Engineer: The target is the Ecp2 effector protein domain-containing protein from Stachybotrys.

Target sequence: MRVSGLLAIVPLIAGVQSQGVGVGVKFEVSTNLEDCNAARPFVGWAGWYDDVDECNQLLDPVPNPRYGNAARATLVNPGWAVELFSELNCWGDSIYLDTPYACEATASGAVLHSWRLVRT

Starting minibinder: QFPYYDLGESPEGIRLMMAALARRGMREMLIKFAEKALRRAAGDPEKRAFIIRTLAEVLREMAEAQ

Computed backbone of the complex, before any changes:
């Protein structure tokens, strides 16, 4: 039977319509903990609900990328958090942001390279 | 110095990220970023038009750089 193509499209569309659009956590990265505590970040990101559990590379969009080992959340919806990792693809040392305006830095001072939005 | 934004939310942040992905030759990530930005801008025709125009500009620049 070759009618399955249309049936497959309908369930996919319905599933997408049930997805909420929204931001779980907003966070910003600073060169180090001192800068973070002084509210001197250089890049900010938003973890949208549709990115949950997906690893994102932490790419600074300016031509000469900046690097940092500290971050803080600036908005946290209850039940959400962000993990930031010292290696690409969400590997290595990590910090966990679940509280607004609470700075975290990697214990080793390793630069942050990836992140993901998670449910707590 | 440089502005930072919730990348994928503000128009300036979207443009900066798309330009960076294009400069780095990351075509698949650029398309994925744009698709998500458009989905998140549902119901905002002006923002959607901005995203589409920006994508066309950065793809043209990628082609010219090669």
């Amino acid at each position: 039977m070759r009618v399955s193509g249309l049936l497959a499209i309908v369930p996919l569309i319905a599933g997408v319509q049930s997805q909420g659009v929204g931001v779980g956590v907003k966070f910003e990265v600073s060169t180090n903990l001192e800068d973070c505590n002084a509210a001197r970040p250089f890049v900010g990101w938003a973890g949208w609900y549709d990115d949950v559990d997906e690893c994102n590379q932490l790419l600074d969009p300016v031509p000469n990328p900046r690097y940092g080992n500290a971050a803080r959340a600036t908005l946290v919806n209850p039940g959400w958090a962000v993990e930031l990792f010292s290696e690409l693809n969400c590997w290595g040392d990590s910090i966990y942001l679940d509280t607004p305006y609470a700075c975290e830095a990697t214990a080793s001072g390793a630069v942050l390279h990836s992140w993901r939005l998670v449910r707590t | 110095q440089f502005p930072y934004y919730d990348l994928g939310e503000s128009p300036e942040g979207i443009r900066l990220m798309m330009a960076a992905l294009a400069r780095r030759g990351m075509r698949e990530m650029l398309i994925k970023f744009a698709e998500k930005a458009l989905r998140r801008a549902a119901g905002d025709p002006e923002k959607r038009a901005f995203i589409i125009r920006t994508l066309a500009e950065v793809l043209r620049e990628m082609a010219e750089a090669q």

Analyst: All structures and binding effects here are predictions, not measurements, and may be mistaken.

Engineer: What does K36N do to the binder?

Analyst: It ranks worse, so the starting design remains the baseline. Lys36, in binder helix 2, forms salt bridges with target Asp51 and Glu54. A short, neutral asparagine probably cannot replace that charge pairing, although the variant cannot be placed reliably on the target.

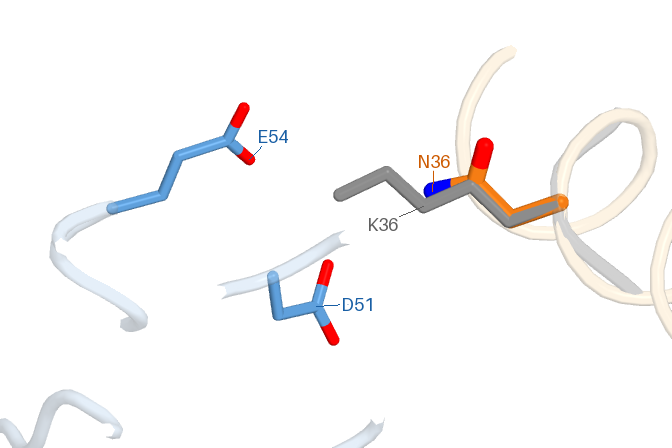
K36N is overlaid on the earlier pose near target Asp51 and Glu54, with the old side chain gray, the new one orange and target residues blue. Throughout, dashed lines are the polar contacts of just the one model drawn; the text goes by what most predictions agree on, which may be fewer bonds.

Engineer: What about F2Y/D6E/G8S/M29D?

Analyst: The modelled interface improves, and this becomes the baseline. In the binder's opening loop, Tyr2 gains contact with target Arg66. Where Gly8 only grazes target Trp48, Ser8 rests against Trp45 and Ala46 and hydrogen-bonds to the Ala46 backbone. Binder Pro3 and Tyr5 add backbone hydrogen bonds to target Arg66 and Phe42, respectively, while Glu6 and Asp29 make less contact than their predecessors. A better seated loop may explain the gain, but no single replacement can be credited.

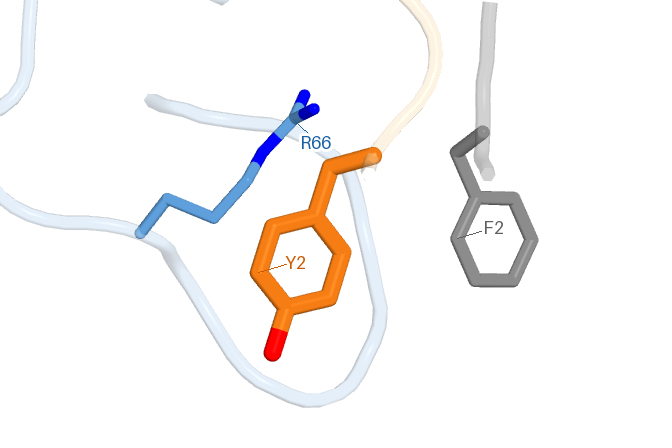
F2Y is shown beside target Arg66, with the old binder overlaid on the new pose.

Engineer: How does Y5R/L7F/L16P/R39Q fare?

Analyst: The calculation strongly disfavors it. In the baseline, binder Tyr5 and Leu7 pair backbone to backbone with a target strand, Leu16 touches target Pro61, and Arg39 bridges to target Asp50. The variant has no dependable placement. Proline may disrupt helix 1 and glutamine removes a charge, but the causes cannot be separated.

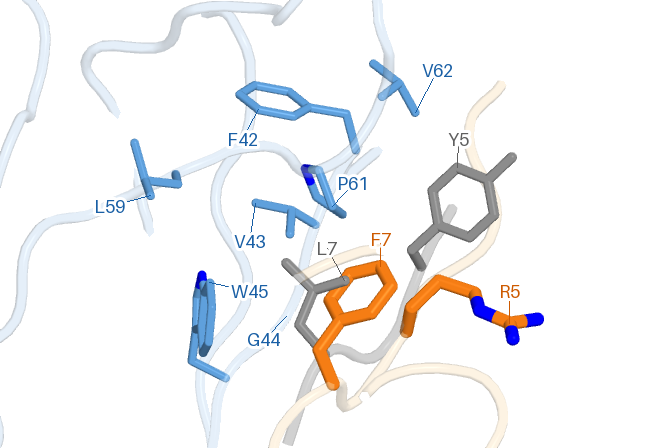
L7F and Y5R are shown with target Phe42 through Trp45, Pro61 and Val62.

Engineer: And Y4A alone?

Analyst: Computed binding goes down. The loop's Tyr4 lies across target Pro41, Phe42, Val43 and Gly44, whereas alanine keeps no stable contact. The binder shifts, and its Tyr5 loses the backbone bond to target Phe42. The ring therefore seems to hold its neighbors in place too.

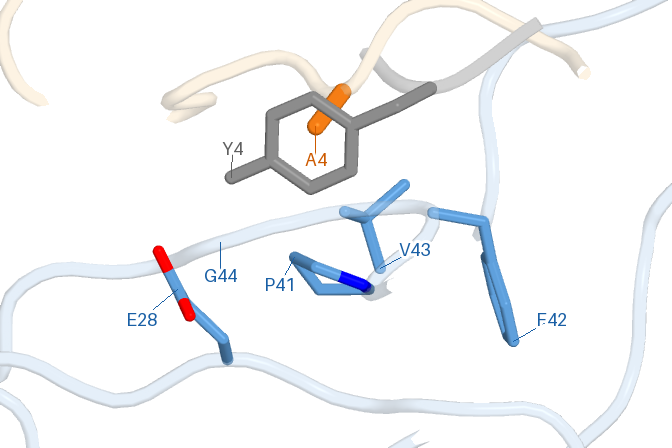
Y4A is shown with target Glu28 and Pro41 through Gly44.

Engineer: What happens with L21M in helix 1?

Analyst: It is predicted to be deleterious. Both side chains rest against target Leu59, so the contacts do not explain the difference.

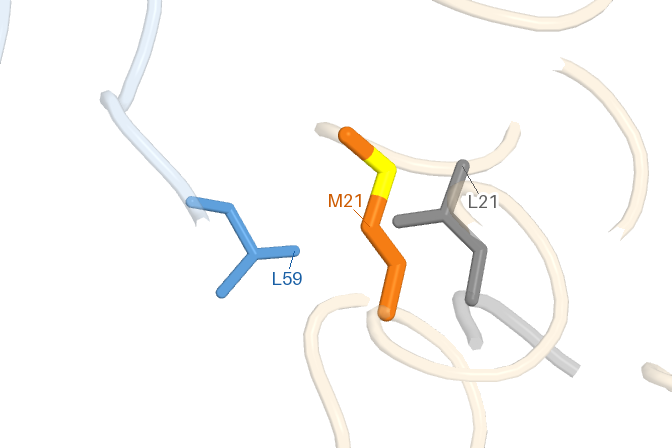
L21M is shown beside target Leu59.

Engineer: And R23Y, in the same helix?

Analyst: That is predicted to be neutral, and the baseline keeps Arg23. The arginine hydrogen-bonds to the backbone of target Pro61, while tyrosine finds no lasting partner, suggesting that this bond contributes little.

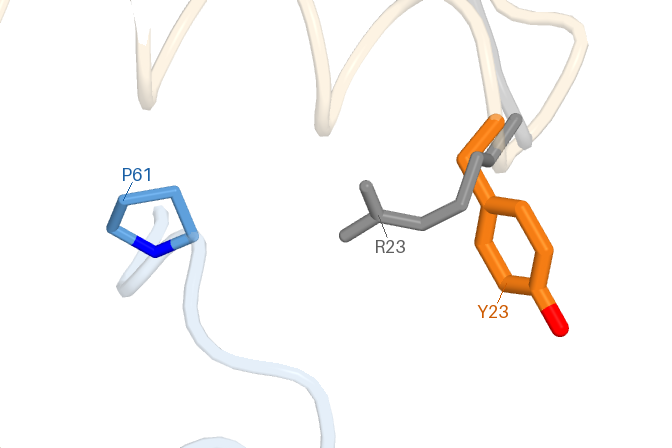
R23Y is shown beside target Pro61.

Engineer: What comes of Y4N/L7H/S8F/L16M?

Analyst: The modelled interface deteriorates sharply. Binder Asn4 hydrogen-bonds to target Glu28 instead of covering Pro41 through Gly44. His7 retains contact with target Trp45 but loses the backbone pairing with Gly44, Phe8 gives up the bond to target Ala46, and Met16 only skims target Pro61 and Val62. Together these changes appear to loosen the loop from the strand.

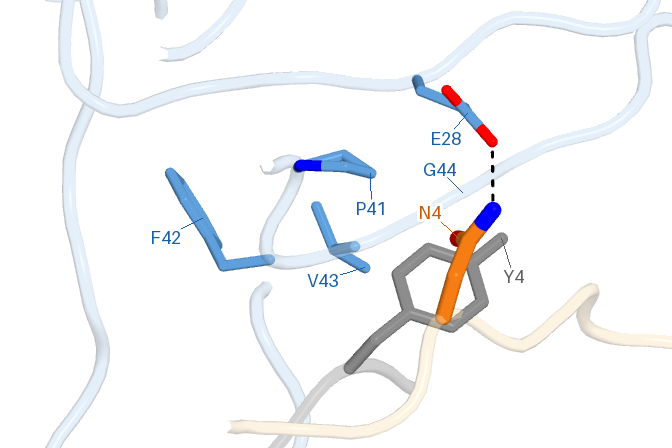
Y4N is shown with target Glu28 and Pro41 through Gly44.

Engineer: How about Y2F/L7F/L21Y/R40I?

Analyst: It ranks far worse. Binder positions 2 and 21 keep their partners, but Phe7 loses target Trp45 and Gly44, and Ser8 loses its bond to target Ala46. In helix 2, Ile40 still meets target Trp48 but cannot form arginine's salt bridges with Asp50 and Asp51. Either region could account for the drop, which comes despite a new bridge from binder Glu6 to target Lys26.

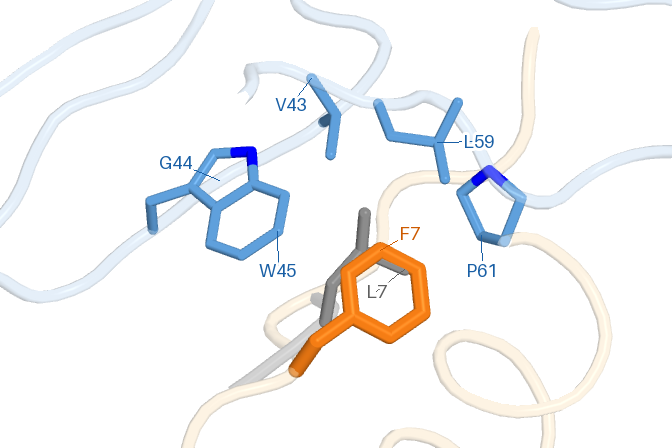
L7F is shown with target Val43, Gly44, Trp45, Leu59 and Pro61.

Engineer: What does K36Y/R40F give?

Analyst: Computed binding goes down steeply. Binder Lys36 and Arg40 together engage the target's acidic patch of Asp50, Asp51 and Glu54. With aromatic rings in their place, the binding position is uncertain, plausibly because bulk cannot substitute for positive charge.

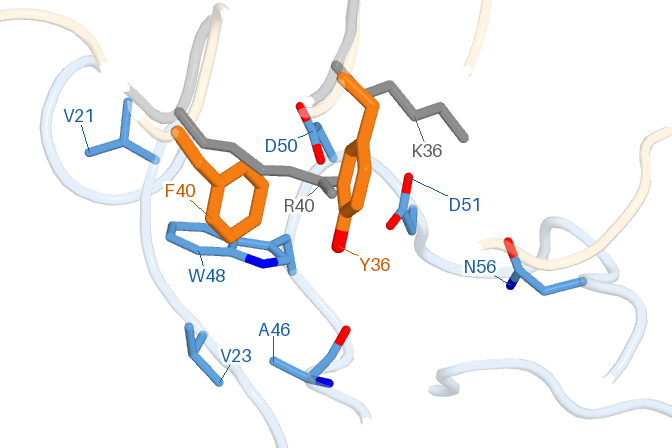
K36Y/R40F is overlaid on the earlier pose near target Trp48, Asp50 and Asp51.

Engineer: And the round with P3N/E6D/L7R/R24Y?

Analyst: It is disfavored by the calculation. Binder Arg7 gains a salt bridge to target Asp60 and a hydrogen bond to the Leu59 backbone, but loses leucine's contact with Pro61. Asn3 and Tyr24 lack the earlier hydrogen bonds to target Arg66 and Asp60, respectively, and Asp6 stays marginal. The binder shifts and its Tyr5 lets go of target Phe42 and Val62, so the new polar contacts apparently fail to compensate.

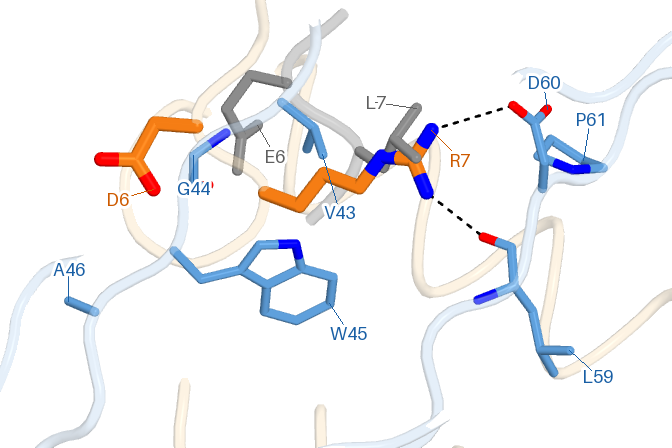
L7R and E6D are shown with target Val43 through Ala46 and Leu59 through Pro61.

Engineer: What about R40K by itself?

Analyst: The modelled interface deteriorates. Lysine keeps target Trp48 and Asp51 but loses the bridge to Asp50. The binder moves, gaining polar contacts elsewhere while its Ser8 detaches from target Trp45 and Ala46. Arginine's longer reach and broader charged group may matter beyond charge alone.

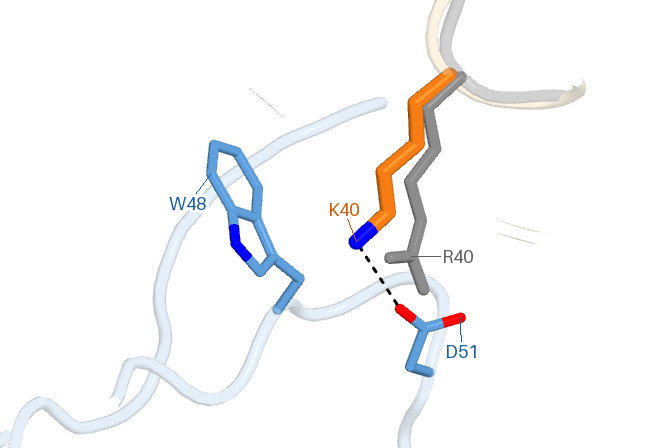
R40K is shown with target Trp48 and Asp51, with the old binder overlaid on the new pose.

Engineer: How does Y4H/S8M compare?

Analyst: It ranks worse. Of tyrosine's partners, His4 retains only target Pro41, and Met8 holds none of serine's contacts. Binder Tyr5 also loses its backbone pairing with target Phe42 and Gly44. Either replacement could be unsettling the loop.

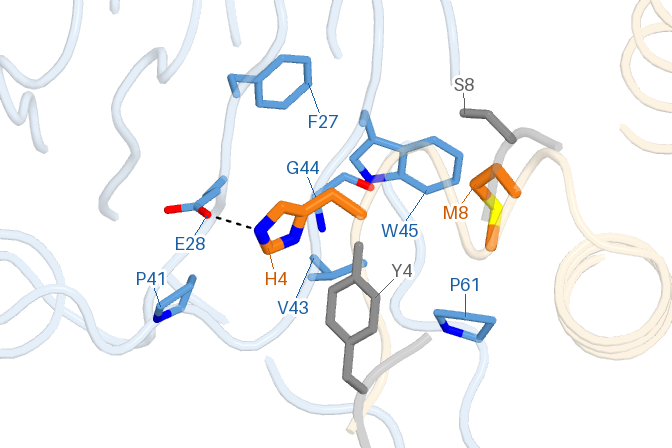
Y4H/S8M is shown near target Pro41, Val43, Gly44 and Trp45, with the old binder overlaid on the new pose.

Engineer: And Y4N on its own?

Analyst: It is predicted to be strongly deleterious. Asn4 merely brushes target Val43 and Gly44, the pose changes, and binder Pro3 and Tyr5 lose their bonds to target Arg66 and Phe42. Like alanine, asparagine probably lacks the broad surface this site suits, though the contacts do not explain why its penalty is larger.

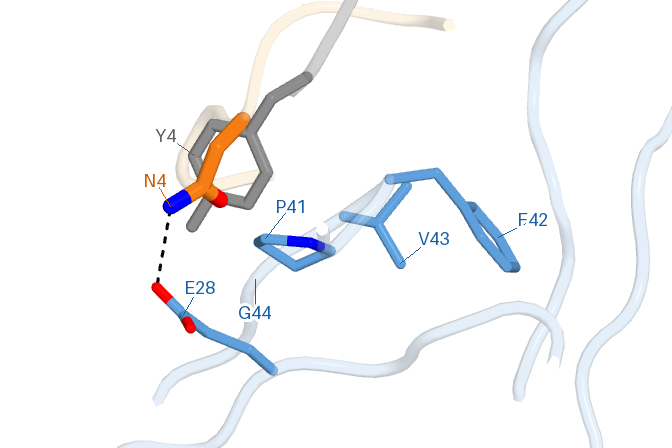
Y4N is shown near target Glu28, Pro41, Phe42, Val43 and Gly44.

Engineer: What does M17Y do?

Analyst: Computed binding goes up, making this the baseline. Met17, in helix 1, touches target Trp45, Leu59 and Pro61. Tyrosine keeps Trp45 and Leu59 and adds a hydrogen bond to the target's Gln57 backbone, while binder Met26 and Asp29 also engage Gln57. The likely advantage is a ring that covers nonpolar surface while carrying a hydroxyl to its polar edge.

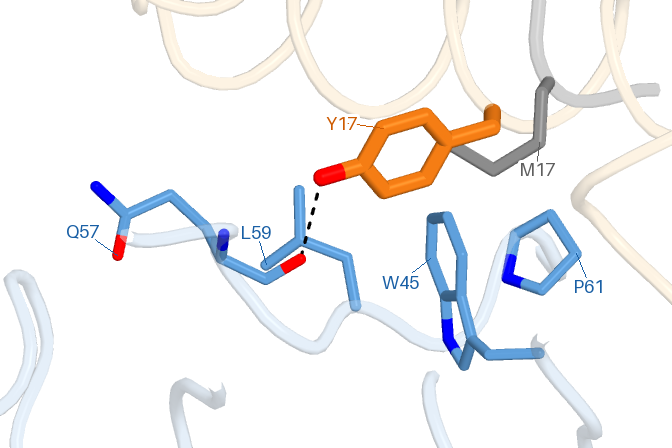
M17Y is shown with target Trp45, Gln57, Leu59 and Pro61.

Engineer: What about R24V/F50L?

Analyst: The pair is favored by the calculation and joins the baseline. In helix 1, Arg24 leans against target Leu59, which valine only grazes. Binder position 50, in helix 3, has no persistent target contact before or after. The contacts do not explain the gain, and neither replacement is isolated.

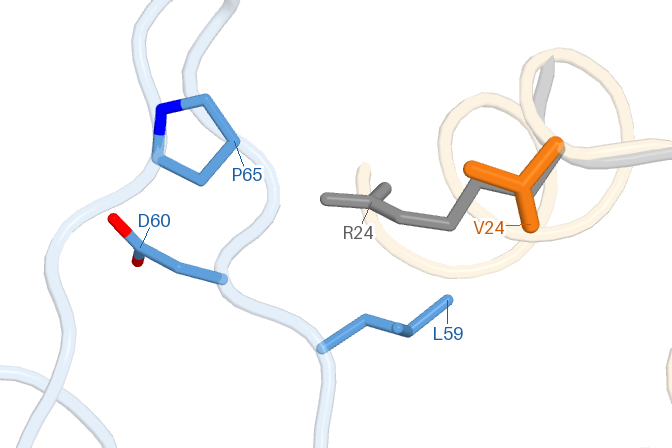
R24V is shown with target Leu59, Asp60 and Pro65.

Engineer: And E28D in the binder's helix 2?

Analyst: It ranks about the same and is not carried forward. Neither side chain engages the target steadily, and the negative charge is preserved, which fits a neutral result.

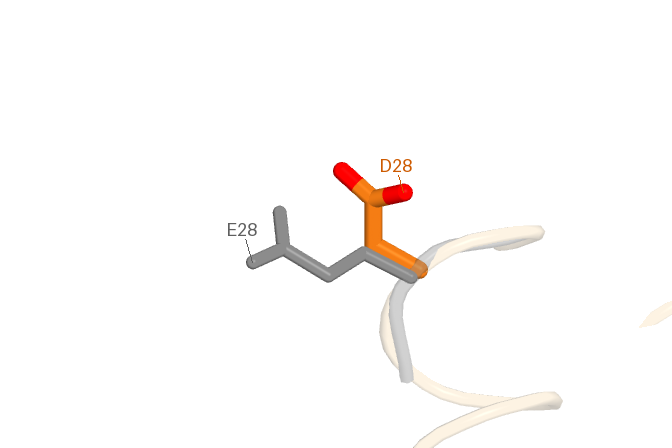
E28D is shown with no target residue near enough to draw.

Engineer: How does S8P/E9P/A20V/R40K turn out?

Analyst: It is heavily disfavored by the calculation. In the baseline, binder Ser8 bonds to target Ala46, Glu9 bridges to target Lys26, Ala20 meets target Leu59, and Arg40 pairs with target Asp51. The variant's placement is too uncertain to read contacts from. Consecutive prolines restrict the backbone and may distort the loop, and R40K is already disfavored alone on an earlier baseline.

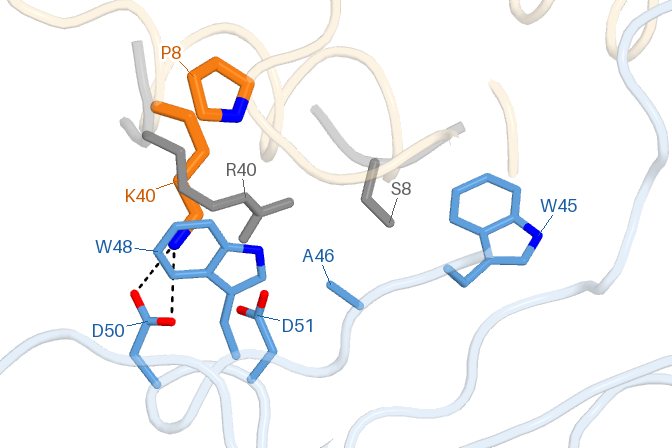
R40K and S8P are shown with target Trp45, Ala46, Trp48, Asp50 and Asp51.

Engineer: And S8A/L16A/R23N/R39H?

Analyst: The modelled interface deteriorates greatly. Binder Ala8 and Asn23 lose the hydrogen bonds to target Ala46 and Pro61, respectively, and His39 loses the salt bridge to target Asp50. Ala16 still reaches target Pro61. Since R23Y is predicted to be neutral, positions 8 and 39 are more plausible causes than position 23, but this round cannot separate them.

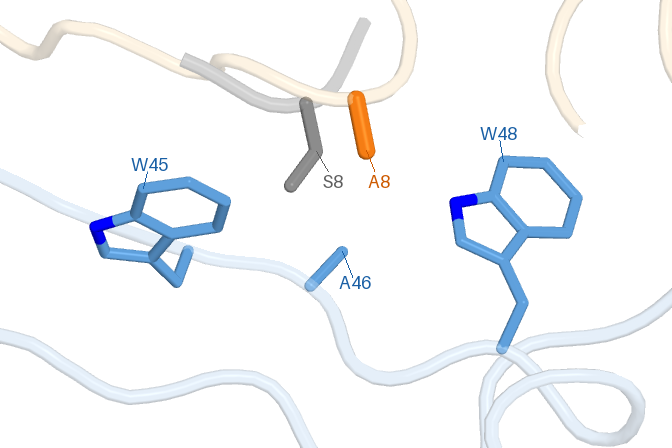
S8A is shown with target Trp45, Ala46 and Trp48.

Engineer: Which design ranks best overall?

Analyst: The one carrying F2Y/D6E/G8S/M17Y/R24V/M29D/F50L ranks far better than the start, and its interface is predicted with confidence.

Final sequence: QYPYYELSESPEGIRLYMAALARVGMREDLIKFAEKALRRAAGDPEKRALIIRTLAEVLREMAEAQ

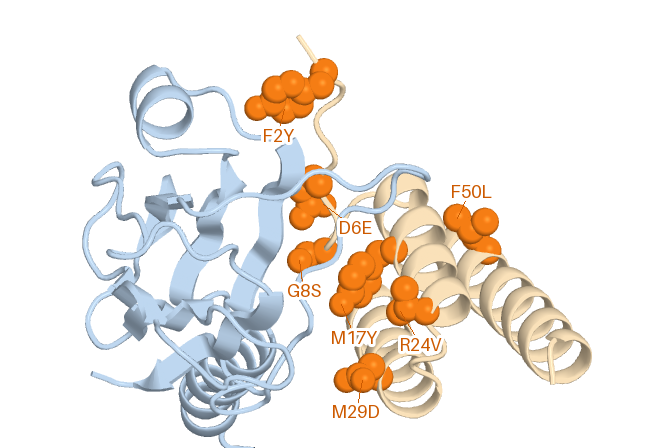
The final complex is shown with the target pale blue, the binder pale orange and the side chains that differ from the start as orange spheres.

Engineer: What does this target want from a binder?

Analyst: The predictions favor a loop running along the target strand from Phe42 to Ala46. Binder Tyr4 supplies a large aromatic surface, Tyr5 and Leu7 supply backbone pairing and nonpolar contact, and Ser8 offers a small hydrogen-bonding residue. The evidence is clearest for Tyr4, because the others change only in combinations.

In helix 1, they favor Tyr17 against target Trp45, Leu59 and the Gln57 backbone, and leucine over methionine at binder position 21. In helix 2, they favor positively charged Lys36, Arg39 and Arg40 facing target Asp50, Asp51 and Glu54, with arginine preferred to lysine at position 40. Binder positions 23 and 28 tolerate the single replacements tried.

The predictions argue against shrinking binder Tyr4 or removing those positive charges. Less directly, they discourage prolines at positions 8, 9 and 16, bulky residues at position 8, and new polar contacts gained at the expense of the loop's fit along the strand.